# Substitutions in a minibinder against an MmcQ-like protein

A loop phenylalanine is the landmark of this site on the target, a bacterial MmcQ-like protein, and side chains from two helices of a 94-residue minibinder gather around it. Every structure and every statement about binding here comes from computation, with no experiment behind it.

Target sequence: MDIQTFREYCLKKTGVTEDTPFDNNTLCFRVGNKIFAILDIDKFESVNLKCDPEKAVMLRESHEGILPGYHMNKKHWNTVSCDGSVTSELILELVDHSYSLVFASLPKKLKEEING

Starting binder sequence: EEEEEKEEKKEAKKKIVAVIRSELRLHAKKKSPEEVVRLIREKVKEFAGSNPDIFGEVLLEYKQDFMETIRETLKELGFSSEDIEKFVKAFASV

Backbone model:
């Protein structure tokens, strides 16, 4: 899966924005200003996604392309390979999972504003 | 937990303010606004190493506070309002 397809999938979700808070190469996707996906634009080899801790451990055990989050809280974040070792379908499923976790953590009023 | 995240954001904000102040005092008279802002962001990225989500959220959430920190620091260093806004604009556009 290429970066443009990934980016378009994220941006079509309700309430999603993107920015580059550190440098022009670190792309972040947010819902309600909280980050649910982080990647490097130049080397789109993997994405960092938030994950339920038990699910994260099971995914790492089942997939060589899913590792503890690089430079992140390893309990709540995975690094998911985009080199083809993880299917595009699974990558997008994990994007949905990360989005849902972060959305659920938002204040109730903000959740209502996003989903109307 | 939510209390841990609030504490992490508080500490991240303090670290970013400190980086802004130190990089401006060290470089603002010698380098362009764009170069100084780049150095600030590089140092912030270094501190963000274990918590890039927290630091990325704080950079957006407290953007106006960081812009005011830039103004205050450069005013102390004797910069004109016109020159100060060049740094603020460079920071805000990233």
């Amino acid at each position: 899966m290429d970066i443009q397809t990934f980016r378009e999938y994220c941006l079509k979700k309700t309430g999603v924005t993107e920015d580059t808070p550190f440098d022009n190469n670190t792309l972040c996707f947010r819902v309600g200003n909280k980050i649910f996906a982080i990647l490097d634009i130049d080397k789109f080899e993997s994405v960092n996604l938030k994950c339920d801790p038990e699910k994260a451990v099971m995914l790492r055990e089942s997939h060589e392309g899913i590792l503890p989050g690089y430079h992140m809280n390893k309990k709540h974040w995975n690094t998911v390979s985009c080199d083809g070792s993880v299917t595009s379908e699974l990558i997008l499923e994990l994007v949905d999972h990360s989005y849902s976790l972060v959305f659920a953590s938002l204040p109730k009023k903000l959740k209502e504003e996003i989903n109307g | 937990e939510e209390e841990e995240e609030k504490e992490e954001k508080k500490e991240a904000k303090k670290k970013i303010v400190a980086v802004i102040r130190s990089e401006l005092r060290l470089h603002a008279k010698k380098k362009s606004p764009e170069e100084v802002v780049r150095l600030i962001r590089e140092k912030v990225k270094e501190f963000a190493g274990s918590n890039p989500d927290i630091f990325g959220e704080v950079l957006l959430e407290y953007k106006q506070d960081f812009m005011e920190t830039i103004r205050e620091t450069l005013k102390e260093l004797g910069f004109s309002s016109e020159d100060i806004e060049k740094f603020v604009k460079a920071f805000a556009s990233v």

That phenylalanine, target F22, is surrounded by binder R41, V44, K45 and A48 on helix 2 and P52, F55 and L59 on helix 3. Helix 3 also crosses the target strands bearing R30, K34, I35 and W77, while the binder loop before it lies near target H71, M72 and N73. Each step alters the parent sequence, meaning the best design so far, and is compared with it. All substitutions are in the binder.

Step 1. A48L + E57D is predicted to bind far worse. Binder A48 rests against target F22, while E57 lies along target K34 and I35 and hydrogen-bonds to the I35 backbone. The variant cannot be placed reliably on the target. Leucine may crowd the ring, or aspartate may be too short to reach the strand.

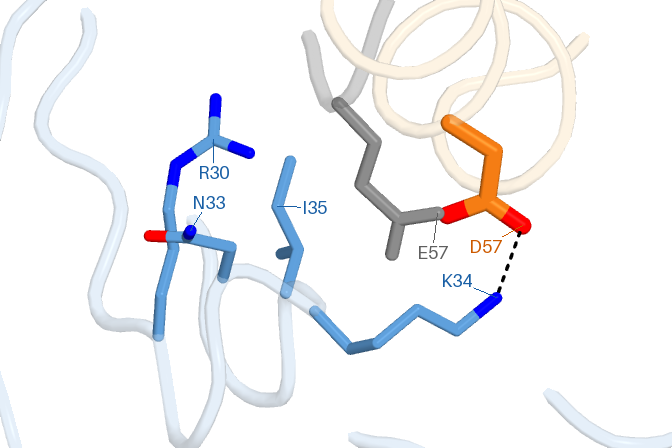
E57D near target R30, N33, K34 and I35, with the old side chain gray, the new one orange and target residues blue. Here and below, any dashes link polar atoms that lie close in one sampled model; a bond that most other predictions lack is treated as absent in the text.

Step 2. With G56V + E57Y, predicted affinity decreases sharply. The backbone of binder G56 hydrogen-bonds to target R30, right beside the strand contacts of E57. No dependable complex emerges, perhaps because a branched valine and an aromatic ring need more room than this close approach allows.

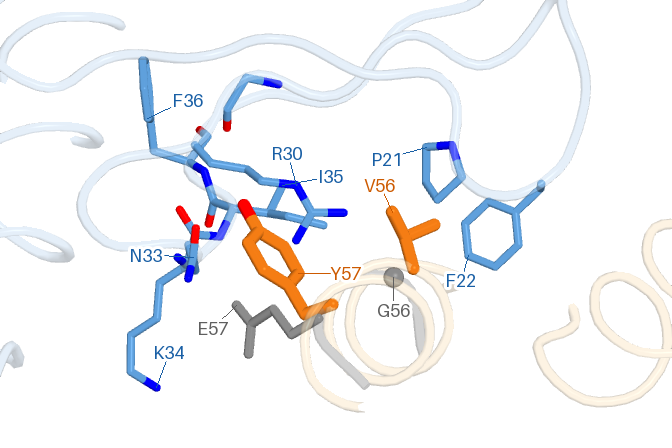
E57Y and G56V overlaid on the parent's pose, with target residues including F22, R30, K34 and I35.

Step 3. E5G + P52K + F55R is expected to reduce affinity greatly. Binder E5 forms a salt bridge with target K34, P52 nestles against target F22, I38 and M72, and F55 also meets F22. The new binding mode is uncertain. Positive charges would plausibly suit this nonpolar patch poorly, although removing the salt bridge may contribute.

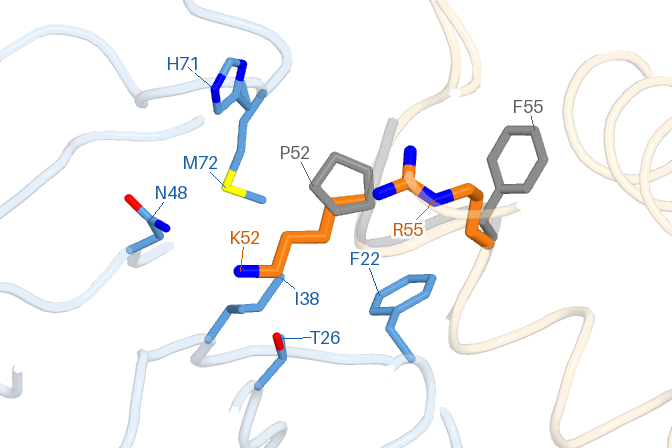
P52K and F55R overlaid on the parent's pose, with target residues including F22, I38, H71 and M72.

Step 4. Predicted affinity decreases steeply for R41V + D53M. Binder R41 lies against target F22 and hydrogen-bonds to the backbone of target P21, while D53 contacts target W77. Valine cannot make that side-chain hydrogen bond, but without a trustworthy model of the variant, neither substitution can be singled out.

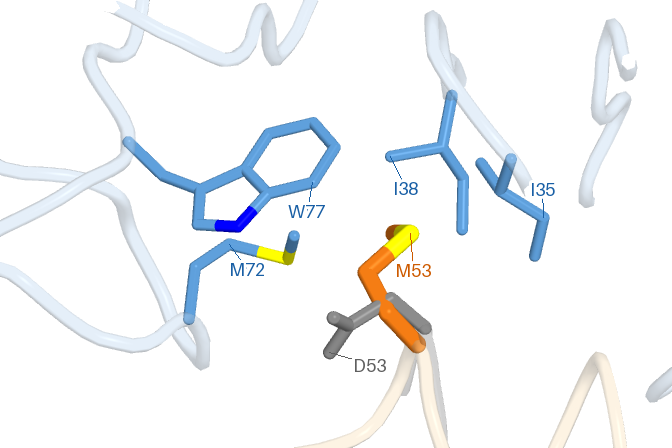
D53M beside target I35, I38, M72 and W77.

Step 5. The S50D + L60K variant is predicted to bind much worse. Binder S50 only grazes target H71, M72 and N73, whereas L60 leans on target R30 and N33. The variant finds no convincing fit. A lysine beside R30 would bring positive charges together, which is one possible cause.

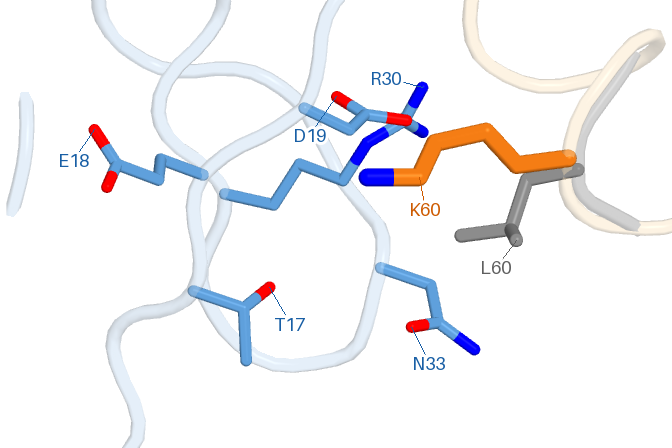
L60K overlaid on the parent's pose, near target T17, E18, D19, R30 and N33.

Step 6. S50A + E57K is expected to reduce affinity severely. Alanine removes a hydroxyl at the light contact with the target's H71 loop, and lysine reverses the charge lying against target K34. Repulsion there is a reasonable guess, though the new contacts cannot be assigned.

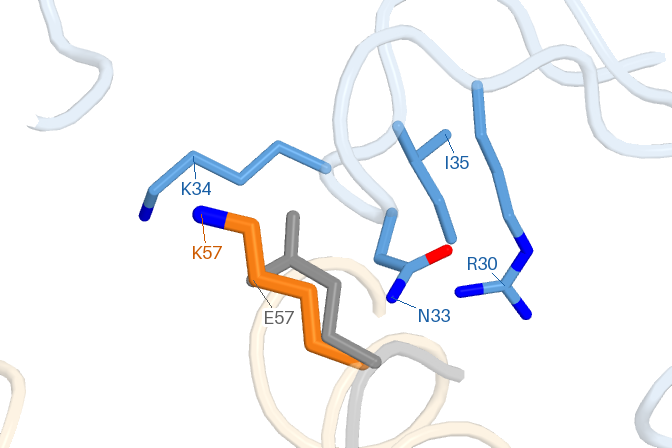
E57K overlaid on the parent's pose, near target R30, N33, K34 and I35.

Step 7. With N51Y + E57F, the design is predicted to bind far worse. Binder N51 just brushes target H71, while E57 is hydrogen-bonded to the target's I35 backbone. Phenylalanine has no polar group to offer that strand, and either new ring could be hard to accommodate. The modelled complex is too uncertain to say which matters.

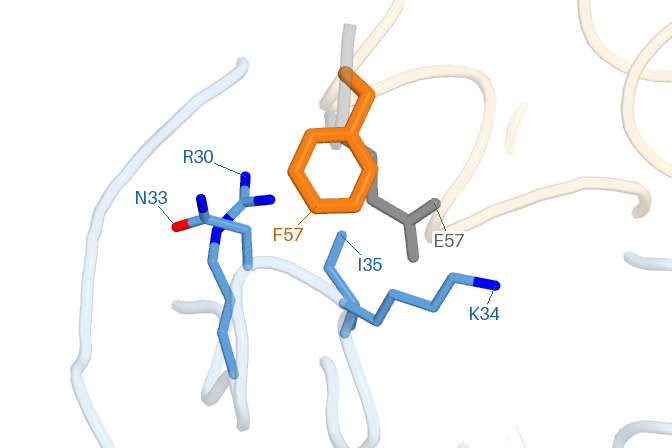
E57F beside target R30, N33, K34 and I35.

Step 8. R41F + E57S brings a large decrease in predicted affinity. Both original side chains are long and polar, and they hydrogen-bond to the target backbone at P21 and I35 respectively. The variant has no well-defined placement, possibly because phenylalanine lacks a donor and serine lacks reach.

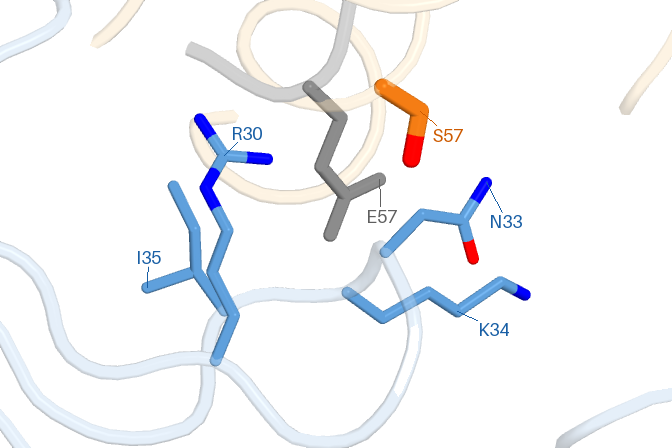
E57S beside target R30, N33, K34 and I35.

Step 9. K45V + S50Q is predicted to bind worse, so the starting design remains the parent sequence. Binder V45 still touches target F22 but gives up lysine's salt bridge with target D23 and hydrogen bond to target T26. Binder Q50, like serine, only skims the target's H71 loop. The lost polar contacts at position 45 are the likelier cause, since valine replaces only the hydrocarbon part of lysine.

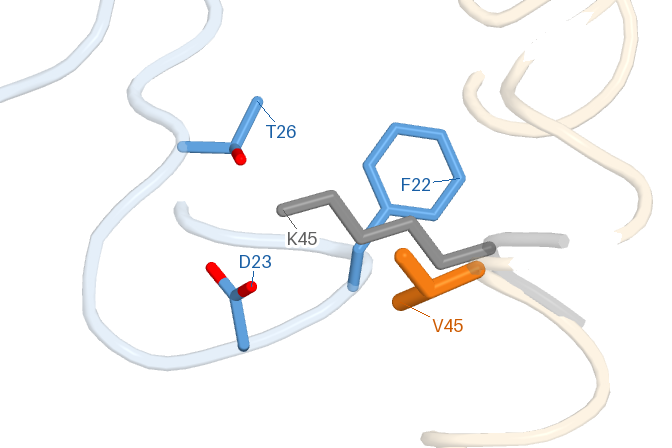
K45V beside target F22, D23 and T26.

Step 10. L26K + S50D is predicted to bind better and becomes the parent sequence. Binder D50 settles against target H71 and M72 and forms a backbone-to-backbone hydrogen bond with target N73, although binder A48 loses contact with F22. Binder position 26 has no persistent target contact before or after. Closer seating of the loop may explain the gain, but L26K could contribute indirectly. The result also points to L60K as the likelier problem in step 5.

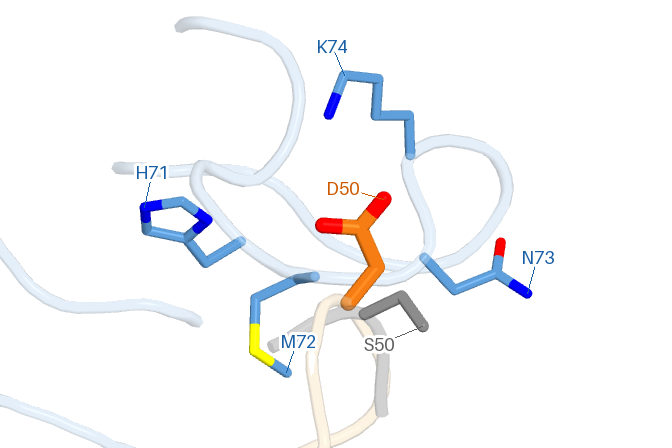
S50D beside target H71, M72, N73 and K74.

Step 11. For R41F + L60S, predicted affinity decreases greatly. Phenylalanine cannot keep the hydrogen bond from binder R41 to target P21, and serine offers less surface than L60 to target R30 and N33. No reliable arrangement is found. As in step 8, R41F has a companion substitution, so its own cost is unknown.

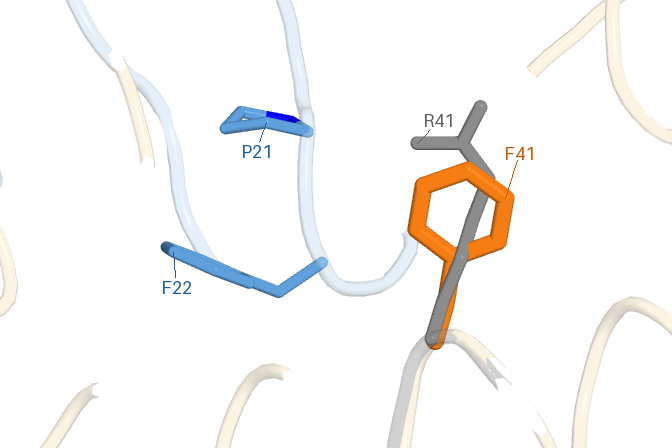
R41F overlaid on the parent's pose, near target P21 and F22.

Step 12. K45D + D53I is expected to reduce affinity sharply. In the current parent sequence, K45 pairs with target D23, while D53 contacts target M72 and W77 and hydrogen-bonds to the latter. The variant's position is unresolved, but D45 would face another acid and I53 could not accept the tryptophan's hydrogen bond. Either could account for the loss.

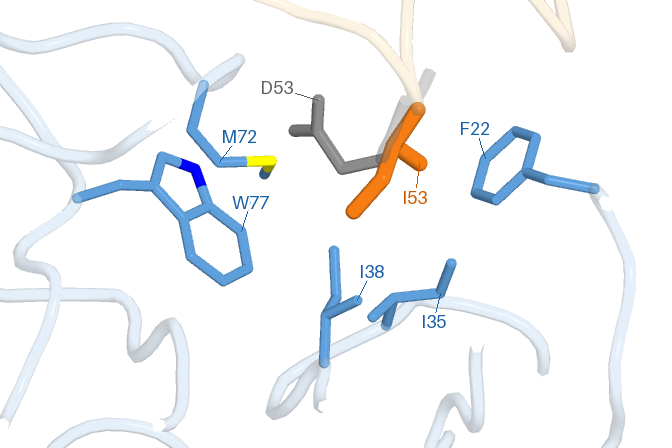
D53I beside target F22, I35, I38, M72 and W77.

Step 13. With E2S + F47E, predicted affinity increases, and both substitutions are carried forward. Binder position 2 lies near the chain's start and position 47 in helix 2. Neither touches the target consistently before or after, so the contacts do not explain the gain.

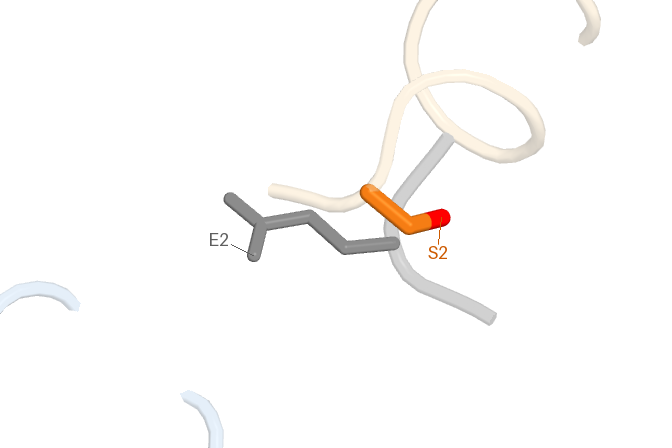
E2S, with no target residue close enough to be drawn.

Step 14. E42W + E61D leaves predicted affinity about the same and is not kept. Binder position 42 only grazes target F22, and position 61 target N33, with either the old or the new side chains. These appear to be rim positions, where even a large tryptophan adds little contact.

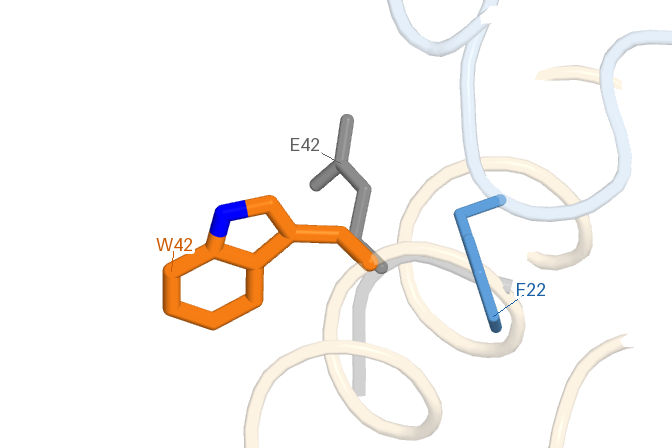
E42W beside target F22.

Step 15. D50Q + E57Q is predicted to bind about as well as the parent sequence, which stays in place. Binder Q50 preserves the contacts with target H71 and M72 and the backbone bond to N73. Binder Q57 loses the bond to target I35 and lies against N33 and K34 instead, while binder E61 gains a hydrogen bond to target N33. Neither negative charge seems essential, and a polar residue of glutamate's length may be tolerated at 57 when other contacts compensate.

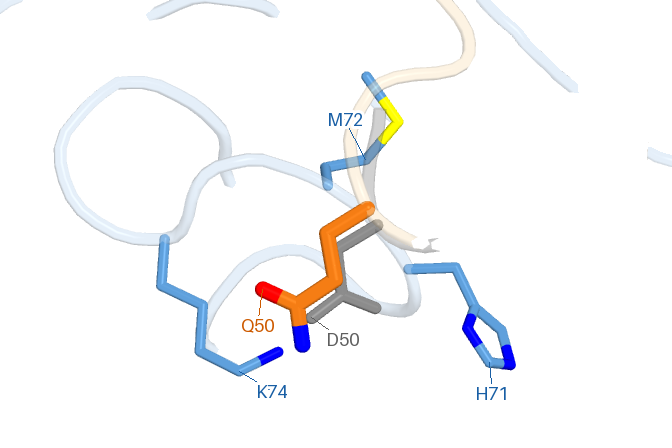
D50Q beside target H71, M72 and K74.

Step 16. D50N + P52Q + V94T is expected to enhance affinity and gives the new parent sequence. Binder N50 retains contact with target H71 and the backbone bond to N73. Binder Q52 stays against target F22 but trades proline's contacts with I38 and M72 for contact with H71, including a backbone-to-backbone hydrogen bond. Binder T94 loses valine's contact with target P21. Proline has no backbone NH, so replacing it may supply a useful donor, although the three substitutions are not tested separately.

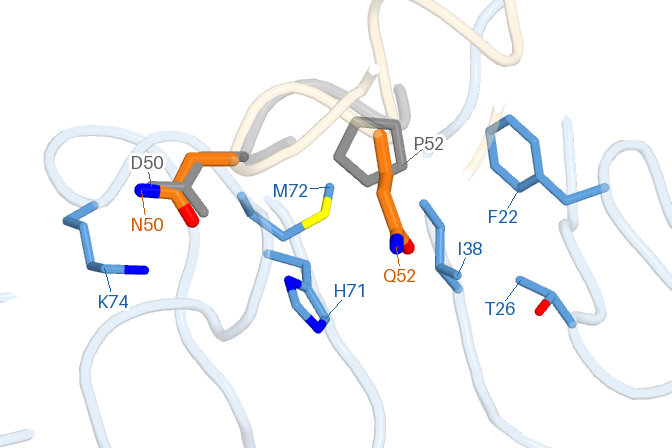
P52Q and D50N beside target F22, T26, I38, H71, M72 and K74.

Step 17. Predicted affinity decreases greatly with E5Q + E57G. Binder Q5 merely brushes target K34, where glutamate makes a salt bridge. Binder G57 gives up the packing and hydrogen bond along target K34 and I35, leaving faint contact with R30 and N33. Binder D53 also loses its hydrogen bond to target W77, which suggests that the disturbance spreads along helix 3.

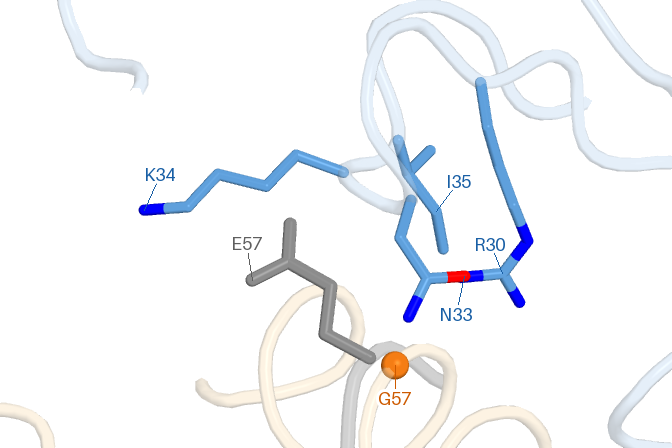
E57G beside target R30, N33, K34 and I35.

Step 18. N50G + D53E is expected to leave affinity essentially unchanged and is not adopted. Binder G50 no longer packs against target H71 but makes backbone hydrogen bonds with M72 and N73, and binder N51 gains one with H71. Binder E53 keeps the bond to target W77, loses contact with M72 and adds a salt bridge to the target's K50. The new polar contacts may simply offset the lost packing.

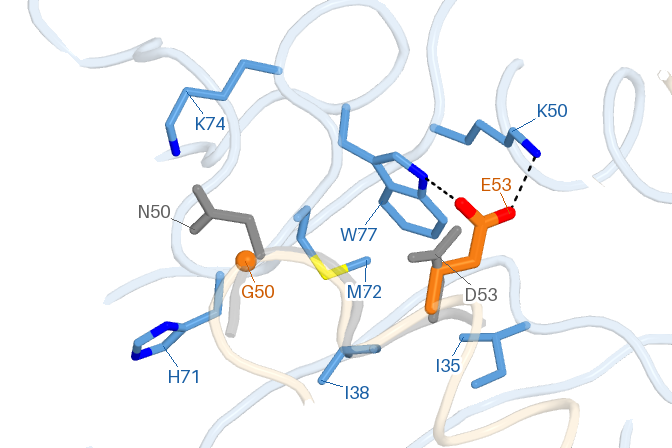
D53E and N50G beside target residues including K50, H71, M72 and W77.

Step 19. N51S + E57W is predicted to bind far worse, and the parent sequence stands. Binder N51 has only marginal contact with target H71, whereas E57 fits against target K34 and I35. The variant yields no credible complex. Tryptophan's bulk is the likelier cause, in line with the other variants carrying a ring at 57.

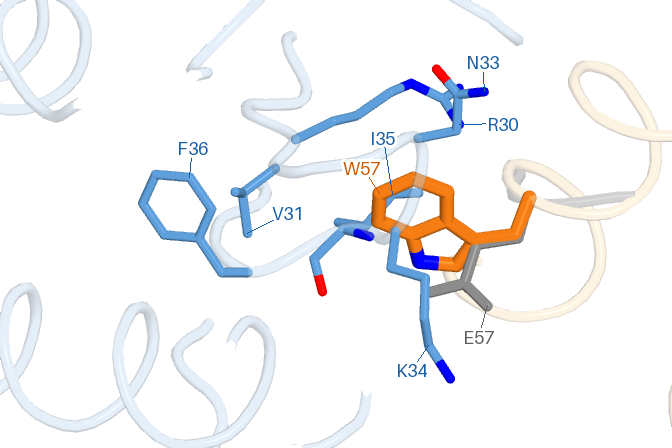
E57W overlaid on the parent's pose, with target residues including R30, N33, K34 and I35.

The best design overall is the one from step 16, which is predicted to bind far better than the start and has a confidently modelled interface. It differs from the start by E2S + L26K + F47E + S50N + P52Q + V94T.

Final binder sequence: ESEEEKEEKKEAKKKIVAVIRSELRKHAKKKSPEEVVRLIREKVKEEAGNNQDIFGEVLLEYKQDFMETIRETLKELGFSSEDIEKFVKAFAST

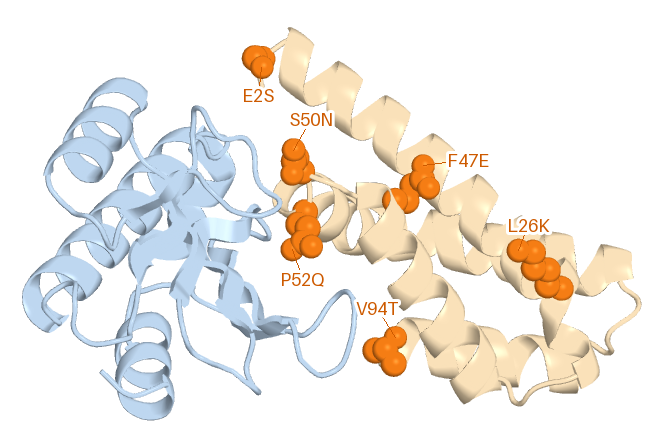
The whole final complex, with the target pale blue, the binder pale orange and side chains that differ from the start as orange spheres.

The predictions favor a binder that wraps target F22 in hydrocarbon and secures the surroundings with polar contacts. Binder V44, F55 and L59 provide nonpolar packing. Binder R41 and K45 do both jobs, lying against the ring while reaching target P21, D23 and T26, so long, basic side chains appear to suit those positions.

Along the target loop from H71 to N73, the predictions favor backbone hydrogen bonds. Binder position 50 makes them as aspartate, asparagine, glutamine or glycine, and glutamine at 52 pairs with H71 while still touching F22. Across the strands, the favored binder has an acid at 53 for target W77, glycine at 56 and leucine at 60 for target R30, and glutamate at 5 for target K34. Binder position 57 appears to need the length and polarity of glutamate or glutamine.

Because substitutions always come in groups, the warnings for single positions are inferences. The predictions favor avoiding short, aromatic or positive residues at binder position 57, added bulk at 48 and 56, and positive charges at 52, 55 and 60. They also argue against nonpolar residues at 41 and 53, and against a short nonpolar or acidic residue at 45.